Engineer: Which surface of the target does the binder cover?

Analyst: Mainly a face of beta strands, with adjoining loops, on a CSD domain-containing protein from Pedobacter. The binder is a nanobody. Every structure and change in binding here comes from computation, not measurement.

Engineer: Numbering runs sequentially along each chain, with no antibody scheme, and replacements are always in the binder.

Target: MSQQRKGVVAHIDIEQNSGIIIDENCQDIYFSFKDLLSSVTINSWVYFEIVLSDNGLIATNIVAI

Starting binder: QVQLQESGGGLVQAGGSLRLSCTYSGQTSGIYRMGWFRQAPGKERETVATIVFVNGRTQYADAVKGRFTISRDNAKDTVYLEMNSLKPEDTAVYYCASKEFSGGGSSYANWGQGTQVTVSS

Folding the sequences together gives this model.
Amino acid sequence: MSQQRKGVVAHIDIEQNSGIIIDENCQDIYFSFKDLLSSVTINSWVYFEIVLSDNGLIATNIVAI
Amino acid sequence: QVQLQESGGGLVQAGGSLRLSCTYSGQTSGIYRMGWFRQAPGKERETVATIVFVNGRTQYADAVKGRFTISRDNAKDTVYLEMNSLKPEDTAVYYCASKEFSGGGSSYANWGQGTQVTVSS
Repeated sequence: MSQQRKGVVAHIDIEQNSGIIIDENCQDIYFSFKDLLSSVTINSWVYFEIVLSDNGLIATNIVAI
Repeated sequence: QVQLQESGGGLVQAGGSLRLSCTYSGQTSGIYRMGWFRQAPGKERETVATIVFVNGRTQYADAVKGRFTISRDNAKDTVYLEMNSLKPEDTAVYYCASKEFSGGGSSYANWGQGTQVTVSS
């Protein structure tokens, strides 16, 4: 069971349906729009979980605060 | 393509101050973080300071905390490194670099040519 994390949406790329969350440790966490549970914009605060994928750590279960 | 240009390096006595500038241009819409890095002769390049574009959040290496300040001026497409209370140990080539989003990952993919900072006793 993944631990919930908090962060801010730092970048959104509409063409790639993806973006970057900066977490509380100032780490870059990739996300895909398919993992969004709510709408977000740049500078949205979010809760999310981290999962290891083939391409590294990604954010899932992303909910705007 | 992102282009980065550093300036402001030079020779300064210990205890002195310098401000480095890094102007970014080109295809800059994907930049979400920038940083200053340094490399002394015979040493590995190390992170000095980073700044997150969305909210201005900063991080610093322990060796420079309280002495260096990273900042960004959006109107001038420039990131600064204000260096105070300089020590001979700060002598290095200083580089700016940008971190761009690219589809499935991100890295510091663009680097300036570097500017020399020399701190004399």

Val54 in CDR2 rests against target Val8, Ala10, Ile42 and Asn43. Is Val54His predicted to improve on the starting design, our reference?

Analyst: No, it is a large step backward. Histidine keeps those neighbors and hydrogen bonds to target Asn43, but a bulky polar ring probably suits this mostly nonpolar patch poorly.

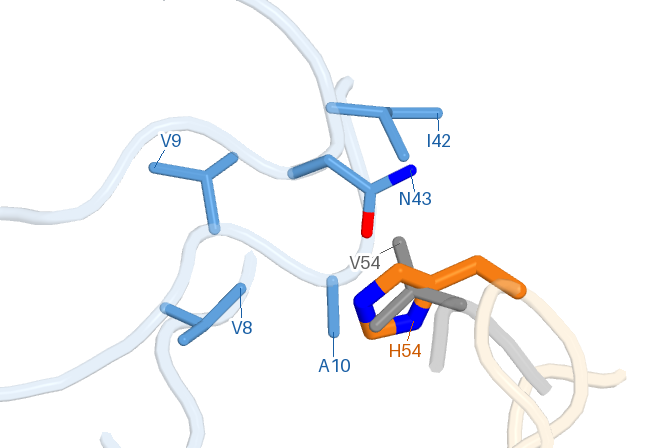
Val54His beside target Val8, Ala10, Ile42 and Asn43, with the old side chain gray, the new one orange and target residues blue. Only one of the repeated predictions is pictured each time, with dashes for its possible hydrogen bonds; the text follows the consensus of the predictions, so the two can differ.

Engineer: Phe53 in CDR2 has no lasting target contact. If built, would Phe53Leu beat the reference?

Analyst: Probably not; they'd be about even. Leucine also stays off the target, which may explain the tolerance, though binder Arg33 stops packing against target Cys26.

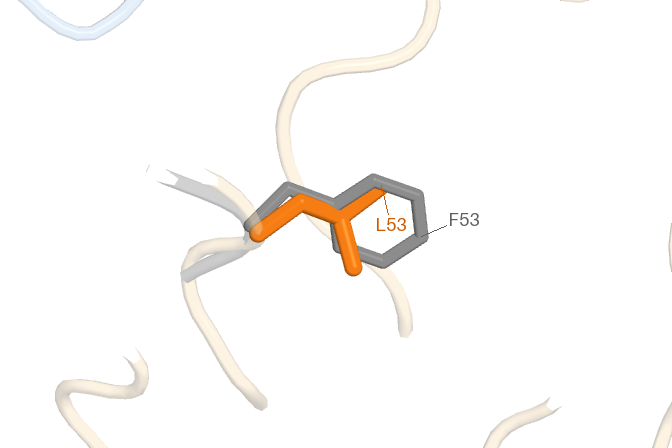
Phe53Leu, with no target residue near enough to draw.

Engineer: Tyr32 in CDR1 lies against target Ile20, Ile22 and Asp28, hydrogen bonding to the aspartate. Gly104 in CDR3 grazes target Tyr30. Would Tyr32Glu/Gly104Leu outcompete the reference?

Analyst: No, plausibly it would lose badly. No reliable binding arrangement emerges. Glutamate would put negative charge beside target Asp28 and the isoleucines, but the leucine could share the blame.

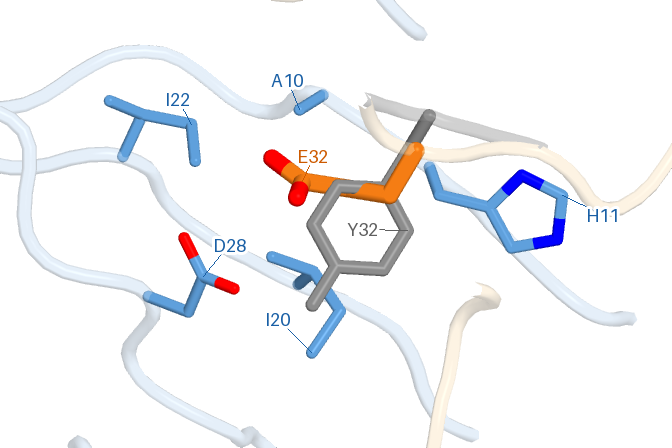
Tyr32Glu laid onto the earlier design's pose, near target Ile20, Ile22 and Asp28.

Engineer: Gly30 in CDR1 brushes target His11, and Gly103 in CDR3 skims target Gln16, Ser18 and Tyr30. Is Gly30Leu/Gly103Asn a predicted improvement?

Analyst: No, a step backward. Leucine only brushes target His11, and asparagine holds no contact. Losing glycine flexibility might matter, but the contacts leave the cause unclear.

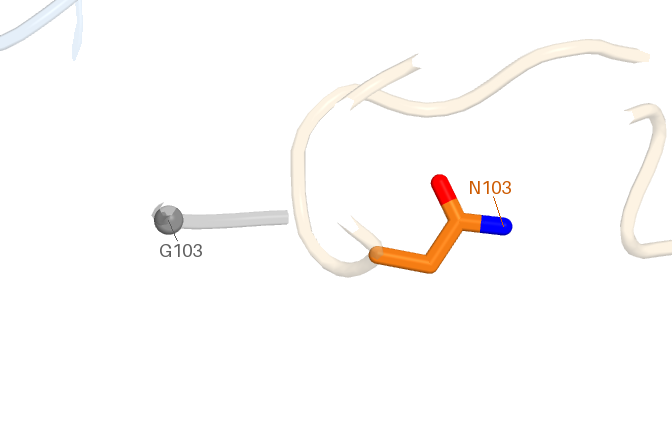
Gly103Asn, with the old binder laid onto the new pose and no target residue near enough to draw.

Engineer: Back to Tyr32, bonded to target Asp28, and Val54, on the patch around target Ala10. Would Tyr32Phe/Val54Ser beat the reference?

Analyst: Probably not; it would fall short. Phenylalanine reaches target His11 but loses Ile22 and the bond to Asp28. Serine hydrogen bonds to target Asn43 but packs only against Ala10. Binder Arg57 also loses its bonds to the backbone of target Asp23 and Glu24. Either replacement could be responsible.

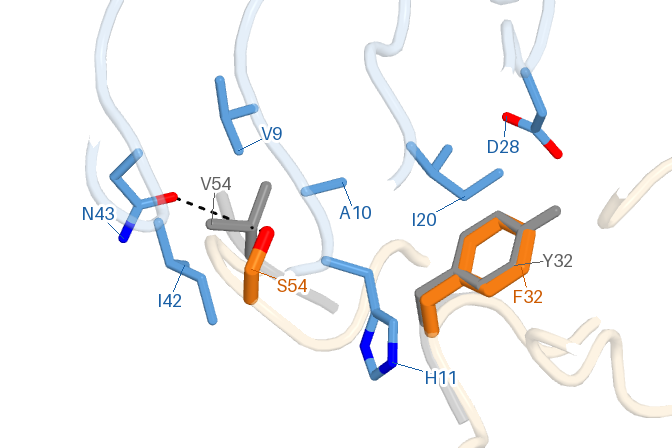
Tyr32Phe/Val54Ser near target Ala10, His11, Ile20, Asp28 and Asn43.

Engineer: Gly30 only just reaches target His11. Would Gly30Lys outcompete the reference?

Analyst: Plausibly not; they look evenly matched. Lysine grazes target His11 and Asp13 without forming a salt bridge, so its charge seems to add little.

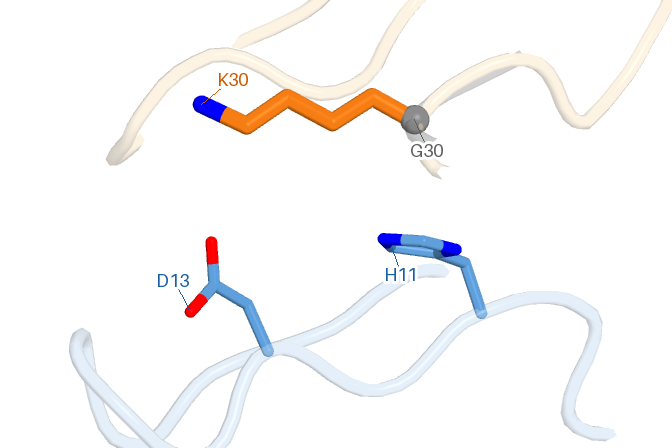
Gly30Lys near target His11 and Asp13.

Engineer: Ser29 in CDR1 also brushes target His11. Is Ser29Leu predicted to be an improvement?

Analyst: No, a step backward. Leucine makes the same faint contact, so the interface offers no clear explanation.

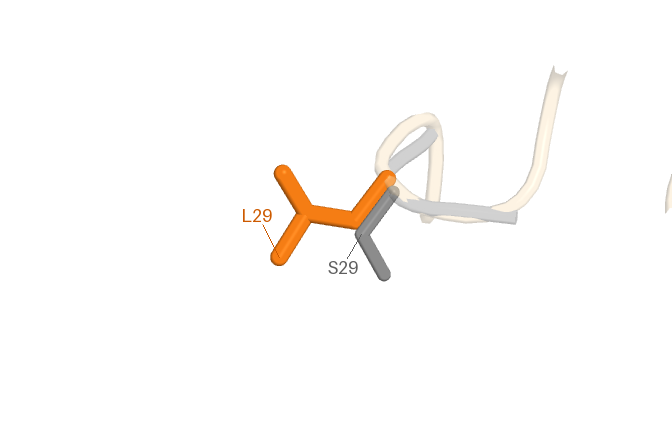
Ser29Leu, with no target residue within drawing range.

Engineer: In CDR3, Phe101 covers target His11, Asp13, Ser18, Gly19, Ile20 and Tyr30, while Ser106 grazes target Ile20 and Asp28. Would Phe101Tyr/Ser106Arg beat the reference?

Analyst: Probably not; they'd be even. Tyrosine hydrogen bonds to target Ser18 but leaves Tyr30. Arginine bonds to the backbone of target Asn55 and Leu57 and lies against Gly56. The new bonds may merely repay the cost of shedding water, or the replacements may offset each other.

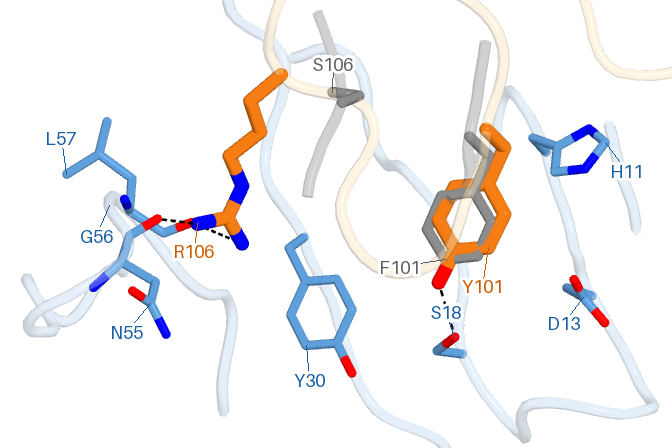
Phe101Tyr/Ser106Arg with target His11, Ser18, Asn55, Gly56 and Leu57.

Engineer: Tyr32 spans target Ile20, Ile22 and Asp28. Its CDR1 neighbor Arg33 forms a salt bridge with target Asp28 and bonds to the backbone of Cys26. Would Tyr32Leu/Arg33Ser outcompete the reference?

Analyst: No, plausibly it would lose heavily. The complex has no dependable pose. Removing both the tyrosine hydroxyl and the positive charge probably leaves target Asp28 short of partners, though their shares cannot be separated.

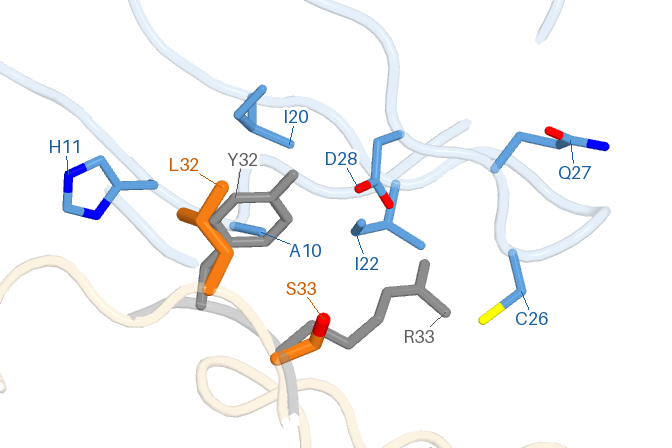
Tyr32Leu/Arg33Ser laid onto the earlier design's pose, near target Ile20, Ile22, Cys26 and Asp28.

Engineer: Val52 in CDR2 sits against target Ile22. Is Val52Phe a predicted improvement?

Analyst: No, a large step backward. The binder finds no convincing placement, suggesting that the ring is too big for the space.

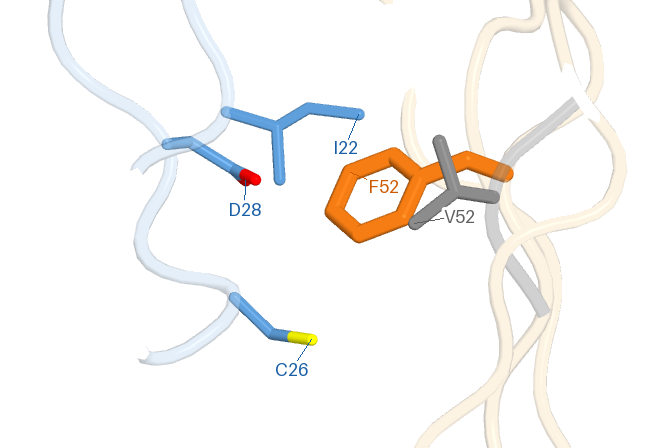
Val52Phe near target Ile22, Cys26 and Asp28.

Engineer: Gly103 skims target Gln16, Ser18 and Tyr30. If built, would Gly103Ser beat the reference?

Analyst: Probably not; they'd be level. Serine's backbone hydrogen bonds to target Gln16, but such a bond at the rim may be worth little more than one to water.

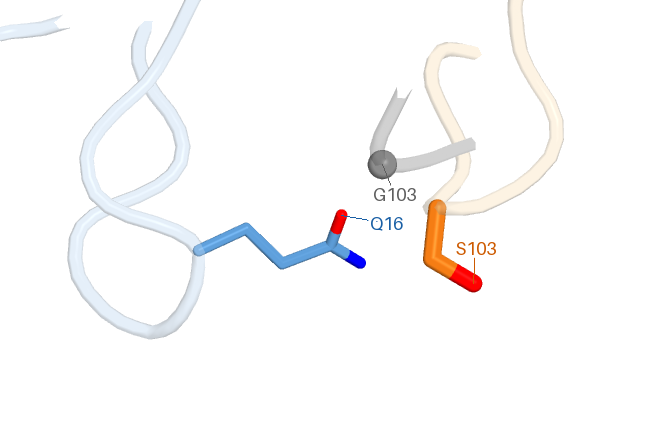
Gly103Ser beside target Gln16.

Engineer: Lys99 in CDR3 forms a salt bridge with target Asp28. Would Lys99Asn outcompete the reference?

Analyst: No, plausibly it would lose by a wide margin. The shorter, neutral asparagine has no lasting target contact. Binder Tyr32 gains target Ala10 and His11, but that apparently cannot make up for the missing charge pair.

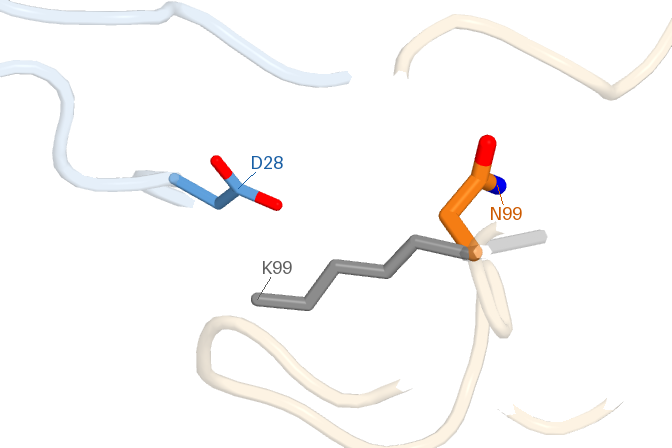
Lys99Asn near target Asp28.

Engineer: Gln59 in CDR2 leans on target Cys26. Is Gln59Leu predicted to be an improvement?

Analyst: No, roughly equal. Leucine only grazes the cysteine, so close packing here seems dispensable.

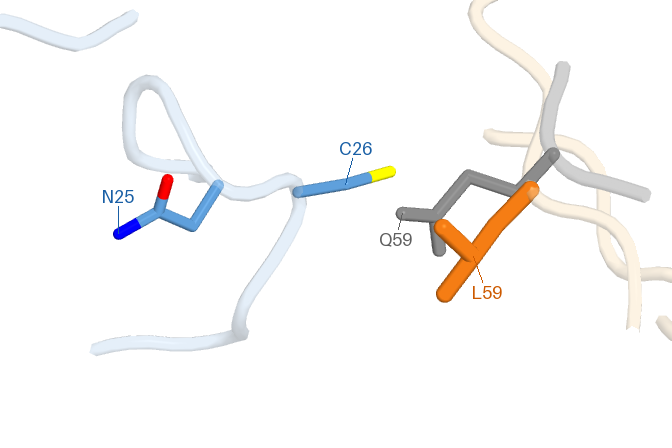
Gln59Leu near target Asn25 and Cys26.

Engineer: Gly30 brushes target His11, and Tyr108 in CDR3 has no regular target contact. Would Gly30Ser/Tyr108Trp beat the reference?

Analyst: Most likely, yes, and the pair becomes the new reference. Serine still just brushes target His11, and tryptophan stays off the target. Binder Tyr32 gains packing with target His11, while binder Arg33 loses its packing with target Cys26. The loops may settle differently, but neither replacement can be credited alone.

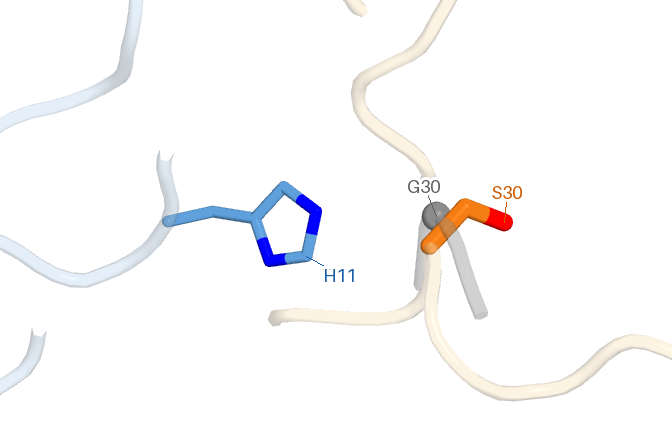
Gly30Ser beside target His11.

Engineer: Glu100 in CDR3 has no lasting target contact either. Would Glu100Leu outcompete this new reference?

Analyst: Yes, plausibly it would, so it is carried forward too. Leucine makes no steady contact itself, but binder Ser106 now hydrogen bonds to target Asp28, while binder Tyr32 leaves target Ile22. Removing a negative charge near an acidic surface may help, as may a shift in CDR3.

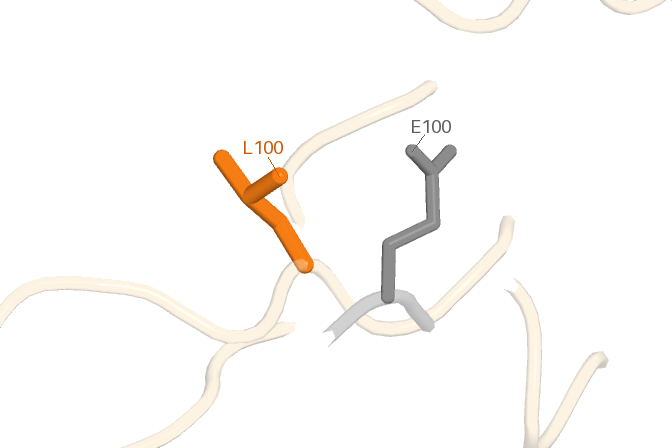
Glu100Leu, with no target residue close enough to show.

Engineer: Phe101 now covers target His11, Asp13, Gln16, Ser18, Gly19, Ile20 and Tyr30. Is Phe101Arg a predicted improvement?

Analyst: No, a large step backward. Arginine hydrogen bonds to target His11 and forms a salt bridge with Asp13, but abandons the rest of the patch. The lost packing, including that on target Ile20, probably outweighs those polar gains.

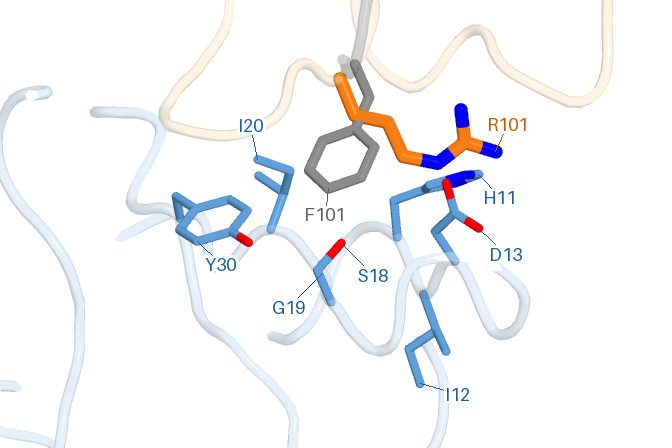
Phe101Arg with target His11, Asp13, Ser18, Ile20 and Tyr30.

Engineer: With Phe101 still spanning that patch, would Phe101Leu beat the reference?

Analyst: Most likely, yes, and it is kept. Leucine gives up target Asp13 and Tyr30 but retains His11, Gln16, Ser18, Gly19 and Ile20, and its backbone hydrogen bonds to Gln16. A smaller nonpolar side chain may let the loop sit more snugly.

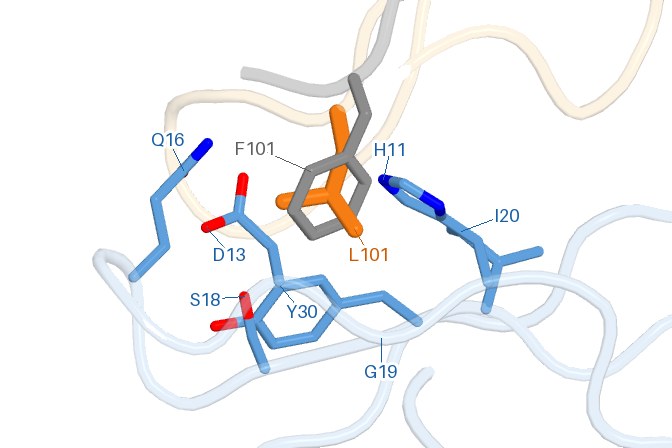
Phe101Leu with target His11, Gln16, Ser18, Gly19 and Ile20.

Engineer: Which design is best overall?

Analyst: The one carrying Gly30Ser/Glu100Leu/Phe101Leu/Tyr108Trp. It is predicted to bind far better than the start, with a confidently modelled interface.

Final binder: QVQLQESGGGLVQAGGSLRLSCTYSGQTSSIYRMGWFRQAPGKERETVATIVFVNGRTQYADAVKGRFTISRDNAKDTVYLEMNSLKPEDTAVYYCASKLLSGGGSSWANWGQGTQVTVSS

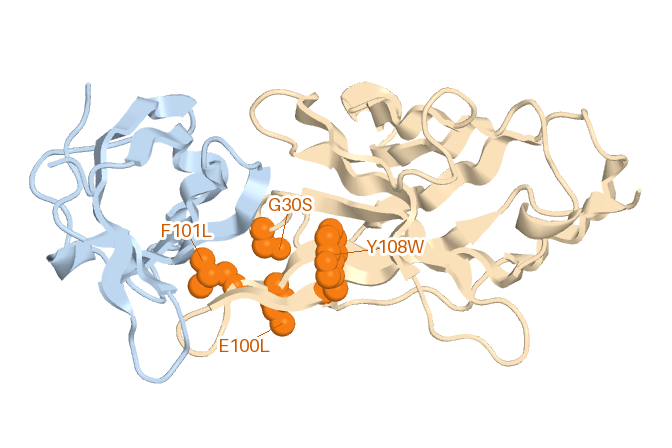
The whole final complex, with the target pale blue, the binder pale orange and side chains that differ from the start as orange spheres.

Engineer: What does this target want from a binder?

Analyst: The predictions favor positive charges and hydrogen bond donors around target Asp28, supplied by binder Lys99, Arg33, Tyr32 and Ser106. The evidence is cleanest for Lys99, since Tyr32 and Arg33 change only in paired replacements. Binder Arg57, never varied, holds the backbone of target Asp23 and Glu24.

Around that polar center, they favor compact nonpolar side chains: binder Val52 on target Ile22, binder Val54 on target Val8, Ala10 and Ile42, and binder Leu101 on target His11 and Ile20. Away from the close contacts, they prefer leucine to glutamate at binder position 100, and Ser30 and Trp108 as a pair.

They argue against a large ring at binder position 52, histidine at 54, leucine at 29 and losing the charge at 99, and against trading nonpolar packing for an extra hydrogen bond or salt bridge.